Biochemist: The target is arsenate reductase from Pseudomonadota: MNPSSSTSSPRVTIYHNARCSNSRGALAILREQGIEPEIVDYIAQPLDVSQLKALIGLLRVPVRDVMRSKEAVFQELGLDAAGVSDSQLIEAIAQHPILLNRPIVVTGERALLCRPPELVRNLLEN

The starting binder is a nanobody: QLQLVESGGGLVQAGGSLRLSCTASGFTNTMGWFRQGPGKEREFVASIEFLPRRTYYADSVKGRFTISRDNAKNTLYLQMNSLKSEDTAVYYCATERFVGRGGGPEEGYDYWGKGTRVTVSS

Predicted structure:
Amino acid sequence: MNPSSSTSSPRVTIYHNARCSNSRGALAILREQGIEPEIVDYIAQPLDVSQLKALIGLLRVPVRDVMRSKEAVFQELGLDAAGVSDSQLIEAIAQHPILLNRPIVVTGERALLCRPPELVRNLLEN
Amino acid sequence: QLQLVESGGGLVQAGGSLRLSCTASGFTNTMGWFRQGPGKEREFVASIEFLPRRTYYADSVKGRFTISRDNAKNTLYLQMNSLKSEDTAVYYCATERFVGRGGGPEEGYDYWGKGTRVTVSS
């Protein structure tokens, strides 16, 4: 993708779940803007701890803000407890990818959780 | 702003090996190597993404060159094996900060090093 001399598409990656309307909406907006992103099914292709740390660093928000607290595993692991560290939360996401909220769109050194999907337009503006 | 410093260039015999390094002043997701040979346009050599983990190679270097990175040191590497005279070029490290809206293979690479010269003698 990066080395194409014949394509004008910017390099964009979407961490995507096709069952999620926000994920489908963000993907549709990218395509509407003429961008064909690399689509990552992060459930099937999980991020490891080092990738999650990098991603969260790009997002510049607390770990909990990019987690899905409504998932059963969130309660099963007791992740609401006050003593749970960021490292423990990140490890839980690595072991249970469903805990990561979606869609997350990455463009170079910027990333955004696009809920609602229209937020992806903010990422594409200079 | 973001700064890139290449090193490791030099004179090497055909069939030999050389390892280039590029140190960046901060993290970025995609880093790459480009080169410009005598009388030629600058061309893509290889790139590496971290999110997701992907590598890309120009056909001319596949199997001979290996790109890698060390995120703890913000350092990009290019291991060049089985060097040929046509690999003689100035090698540039590049990173993207903002994804461009298309264009050629250099589109979306906003920061460039000054280059390091590699000369492959026969």

With each chain numbered sequentially, rather than by an antibody scheme, how does the binder sit?

Structural biologist: The structures and every effect on binding here come from computation, not experiment. Binder F27, F50 and L51 rest against the target helix around A54, and P52 lies on the target's strands. Binder R53, R54, E96 and R97 form salt bridges with target D48, E38, R11 and E109, respectively. The best design so far serves as each trial's parent.

Biochemist: What does the binder mutation V99I do?

Structural biologist: V99 lies against target P10 and R11. Isoleucine is predicted to impair binding, so valine stays. The variant cannot be placed reliably; perhaps the extra methyl group crowds the site.

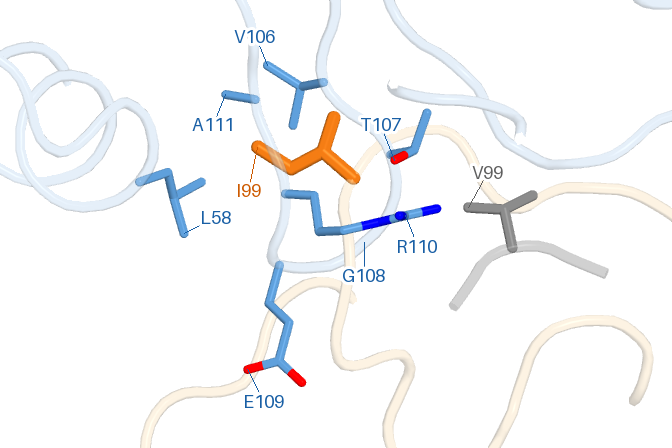
V99I on the parent's pose, with the old side chain gray, the new one orange, and target residues including V106, T107 and G108 blue. Dashes in these pictures mark polar contacts in a single prediction; some don't hold up in repeat predictions, and the text doesn't count them.

Biochemist: And R97K/G104T?

Structural biologist: R97 pairs with target E109, while G104 grazes target S5. The double mutant outperforms in silico and becomes the parent. K97 has no steady partner and T104 only brushes target S8, so the contacts don't explain the gain, and neither mutation can take sole credit.

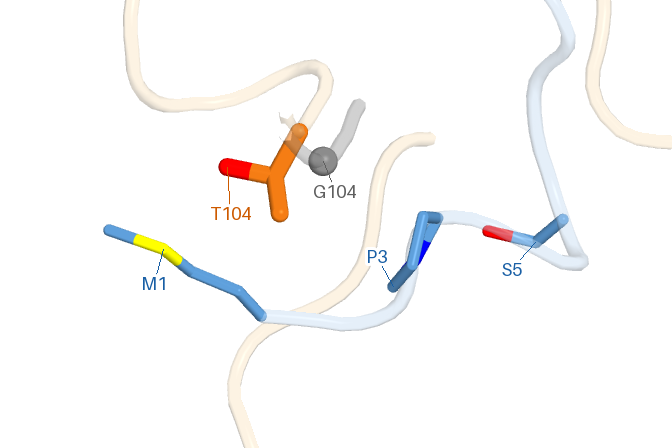
G104T with target M1, P3 and S5.

Biochemist: What about R53G?

Structural biologist: Besides its salt bridge to target D48, R53 hydrogen-bonds to target S50 and Q51. Predicted binding is far weaker with glycine, so arginine stays. No dependable pose emerges, probably because all those bonds need the side chain.

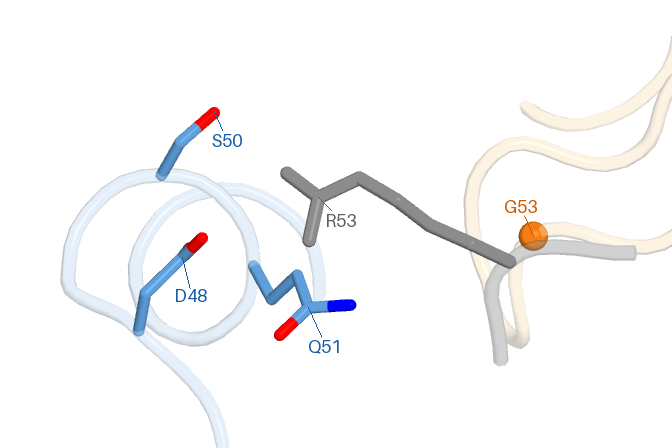
R53G with target D48, S50 and Q51.

Biochemist: How does G100V/G103Y fare?

Structural biologist: The glycines skim target P10 and S8, respectively. Replacing them is predicted to destabilize the complex greatly, and both are retained. The variant's placement is uncertain. The loop may need glycine's small size or flexibility at either position.

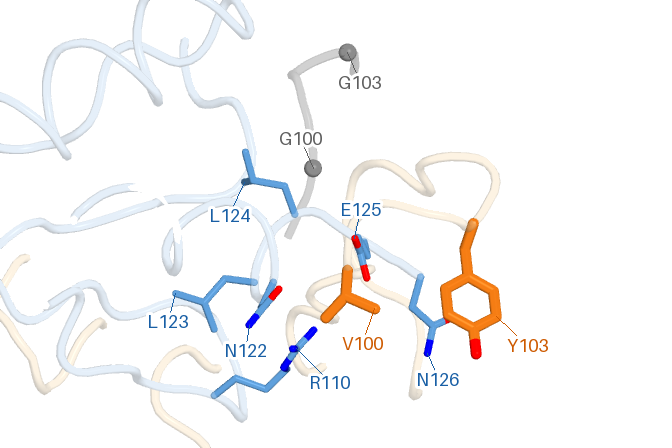
G100V/G103Y on the parent's pose, with target R110, L124 and N126.

Biochemist: And E106S?

Structural biologist: E106 has no lasting target contact. Predicted binding is essentially unchanged, and the parent stands. Serine finds no partner either, suggesting this side chain matters little. Elsewhere, binder R101 gains a backbone hydrogen bond with target L124, while binder Y56 leaves target R11.

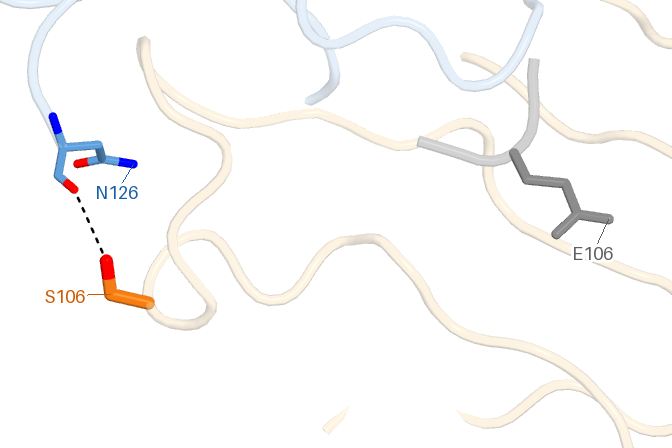
E106S near target N126, with the parent laid onto the new pose.

Biochemist: What happens with F98L?

Structural biologist: F98 rests on target L124. Leucine performs about equally in silico and is not adopted. In a shifted pose it meets target N126, while binder V99 takes over target L124, which may compensate.

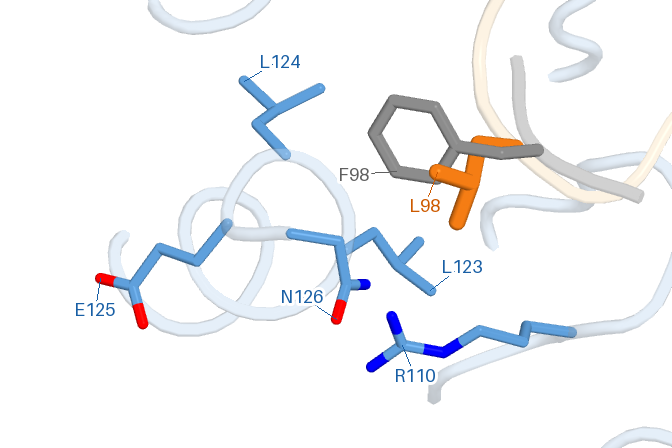
F98L with target R110, L124 and N126.

Biochemist: And P105T?

Structural biologist: P105 makes no consistent target contact. Threonine is predicted to impair binding severely, so proline remains. There is no trustworthy pose to explain this, though proline's rigid ring may shape the loop.

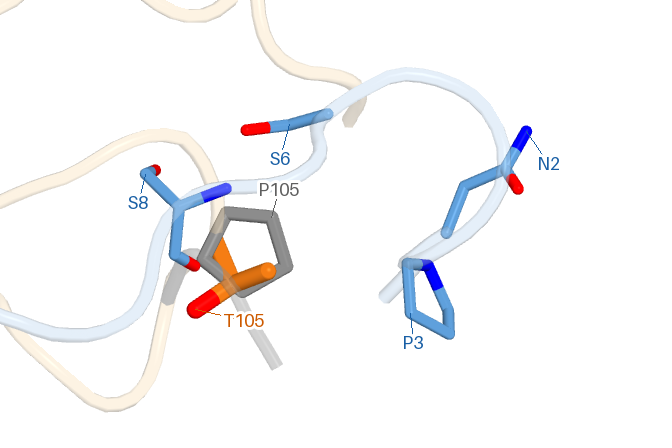
P105T on the parent's pose, with target N2, P3, S6 and S8.

Biochemist: What does E49S do?

Structural biologist: E49 forms a salt bridge with target R11 but sits near the like-charged target E38. Serine underperforms badly in silico and is dropped. The binder has no clear placement; losing the bridge may cost more than relieving the repulsion gains.

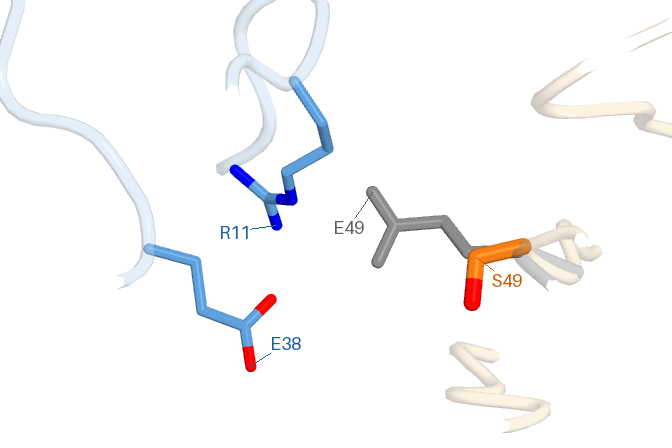
E49S on the parent's pose, with target R11 and E38.

Biochemist: How about F50W?

Structural biologist: F50 lies across target S50, Q51 and A54. Predicted binding is much weaker, so phenylalanine stays. No convincing pose results, possibly because the larger indole fits poorly against the helix.

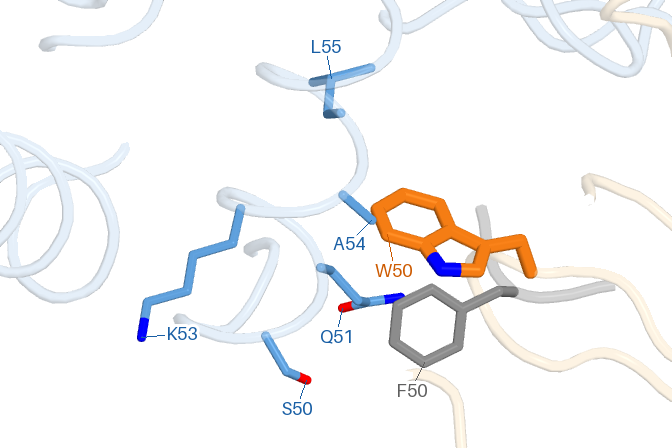
F50W on the parent's pose, with target S50, Q51 and A54.

Biochemist: And E96K?

Structural biologist: In this parent, E96 only grazes target P10, R11 and G108. Lysine is predicted to destabilize the complex sharply and is discarded. The pose is unresolved, but repulsion from target R11 is a plausible cause.

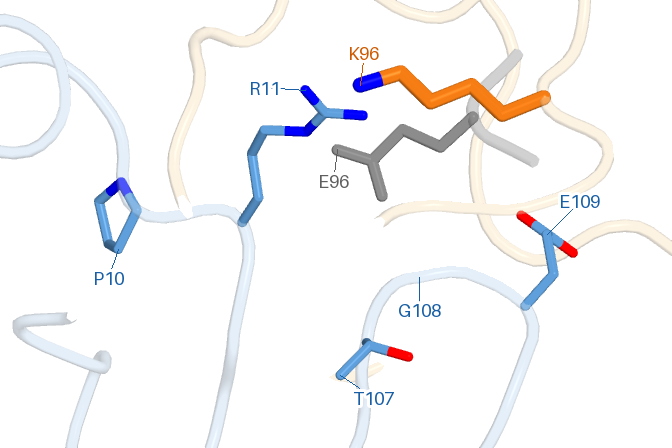
E96K with target P10, R11 and G108.

Biochemist: What about P105Q?

Structural biologist: P105 still has no steady partner. Glutamine falls far short of the parent in silico and is set aside. Like threonine, it yields no reliable pose, again suggesting a conformational role for proline.

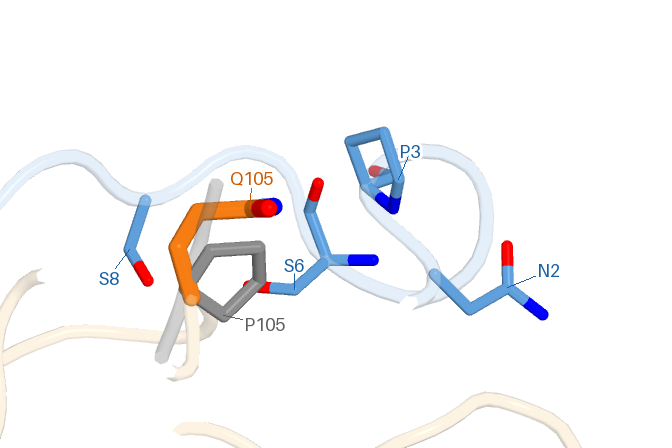
P105Q on the parent's pose, with target N2, P3, S6 and S8.

Biochemist: And F50H?

Structural biologist: F50 covers the helix, with a backbone hydrogen bond to target Q51. Histidine is predicted to impair binding greatly, so the parent holds. The pose is again uncertain. Both histidine and tryptophan alter ring size and add polarity, so this patch seems to prefer a plain phenyl ring.

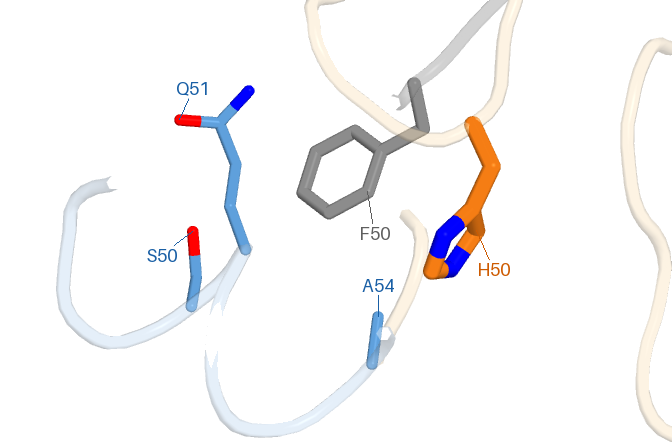
F50H on the parent's pose, with target S50, Q51 and A54.

Biochemist: How does the E96Y trial go?

Structural biologist: E96 has just those glancing contacts with target P10, R11 and G108. Tyrosine is predicted to improve binding and is carried forward. The pose shifts: the ring settles against target P10 and G108, and binder N29 hydrogen-bonds to the latter's backbone, although binder E49 loses its salt bridge. An uncharged ring probably fills this space better.

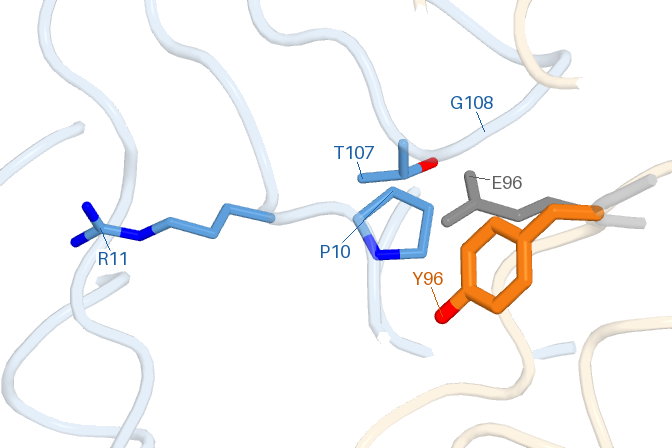
E96Y with target P10, R11, T107 and G108.

Biochemist: And T104S?

Structural biologist: T104 now has no persistent target contact. Predicted binding is stronger with serine, giving a new parent. Serine also lacks a partner, but the binder shifts, bringing its F27 onto target L58 and its N29 into backbone pairing with target G108. The effect may be indirect, through loop shape.

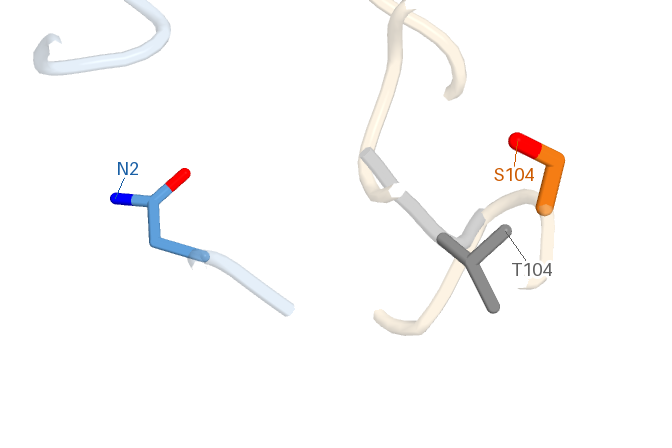
T104S with target N2.

Biochemist: What about Y56L/Y96W?

Structural biologist: Y56 lies along target T7 through P10, and Y96 now packs against and hydrogen-bonds to target R11. The pair underperforms in silico, so both tyrosines stay. In a shifted pose, L56 merely brushes target T7 and S9, while W96 rests on target P10 without those hydrogen bonds. Either loss could be responsible.

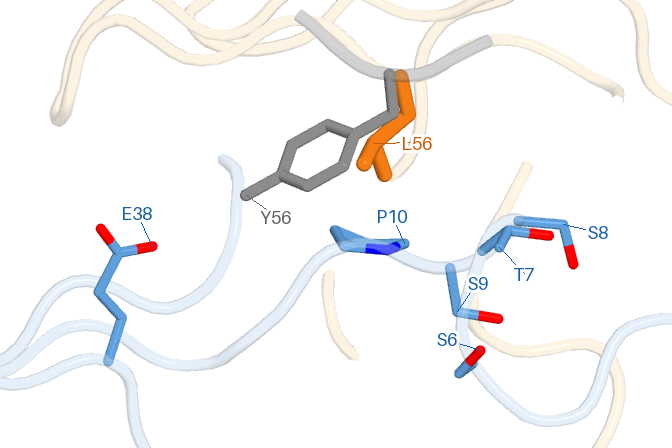
Y56L with target T7, S8, S9 and P10.

Biochemist: And E49R?

Structural biologist: E49 now hydrogen-bonds to target T13, still close to target E38. Arginine is predicted to stabilize the complex and joins the parent. It forms a salt bridge with target E38 and a hydrogen bond to the backbone of target P10. It probably turns repulsion into attraction, which serine, tried in an earlier parent, cannot do.

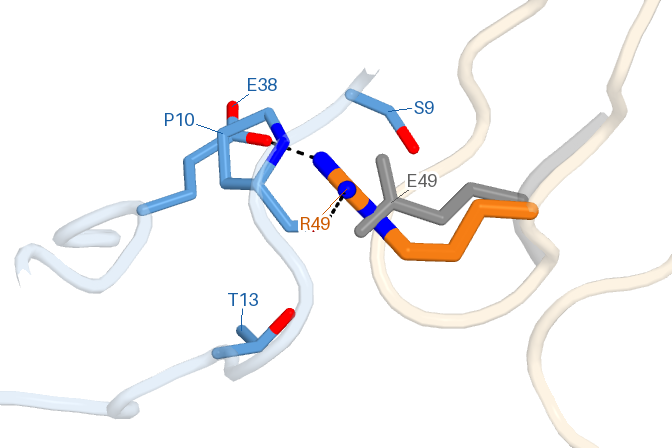
E49R with target P10, T13 and E38.

Biochemist: What does S47T do?

Structural biologist: Binder S47 lightly touches target S9. Predicted binding hardly changes, so serine stays. Threonine makes the same faint contact, its methyl group apparently adding little.

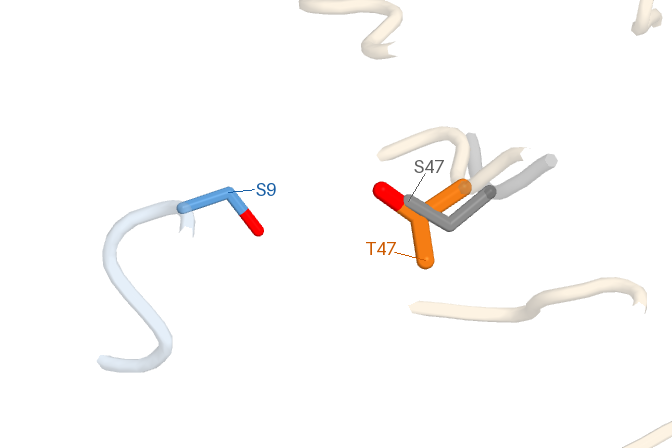
S47T with target S9.

Biochemist: And L51F?

Structural biologist: L51 nestles among target Y15, Q51, A54, L55 and V106. Predicted binding is far weaker with phenylalanine, so leucine is kept. No credible pose appears; this largely hydrophobic pocket is probably too tight for the ring.

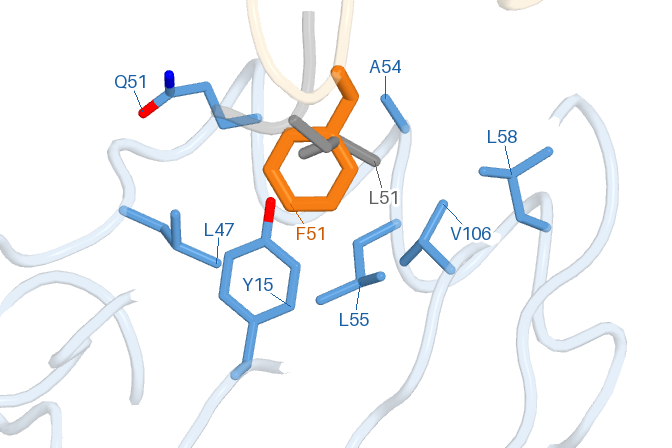
L51F on the parent's pose, with target Y15, Q51, A54, L55 and V106.

Biochemist: Which design ranks highest overall?

Structural biologist: The one carrying E49R/E96Y/R97K/G104S, with predicted binding far stronger than the start's: QLQLVESGGGLVQAGGSLRLSCTASGFTNTMGWFRQGPGKEREFVASIRFLPRRTYYADSVKGRFTISRDNAKNTLYLQMNSLKSEDTAVYYCATYKFVGRGGSPEEGYDYWGKGTRVTVSS

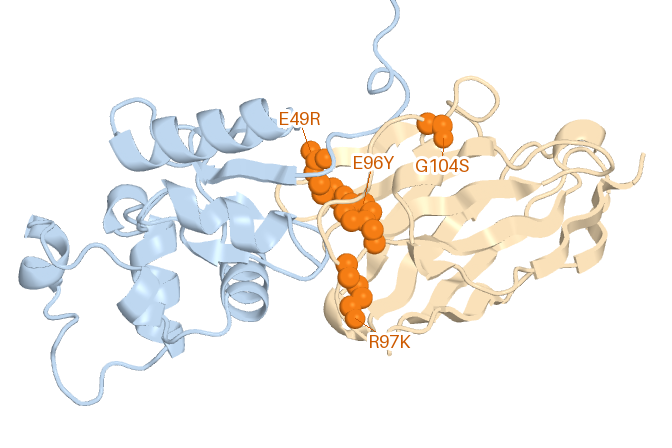
The final complex, with the target pale blue, the binder pale orange and the side chains that differ from the start as orange spheres.

Biochemist: What does this target want from a binder?

Structural biologist: The predictions favor closely fitted hydrophobic side chains, with binder F50 on the helix and L51 in the neighboring pocket. Around them, they favor binder arginines facing acids: R53 at target D48, and R49 and the unvaried R54 at target E38.

The target's loops appear to suit an uncharged aromatic and backbone pairing. In the confidently modelled final interface, binder Y96 meets target R11 and G108, while binder N29, K97 and F98 hydrogen-bond backbone to backbone with target G108. Binder K97 also pairs with target E109, and binder V99 packs against target V12, T107 and L124.

The predictions disfavor extra bulk at binder positions 51 and 99, tryptophan or histidine at 50, serine at 49, glycine at 53 and lysine at 96. They also favor keeping binder P105, the G100/G103 pair and the Y56/Y96 pair. Even a loop residue that scarcely meets the target may be holding its neighbors in place.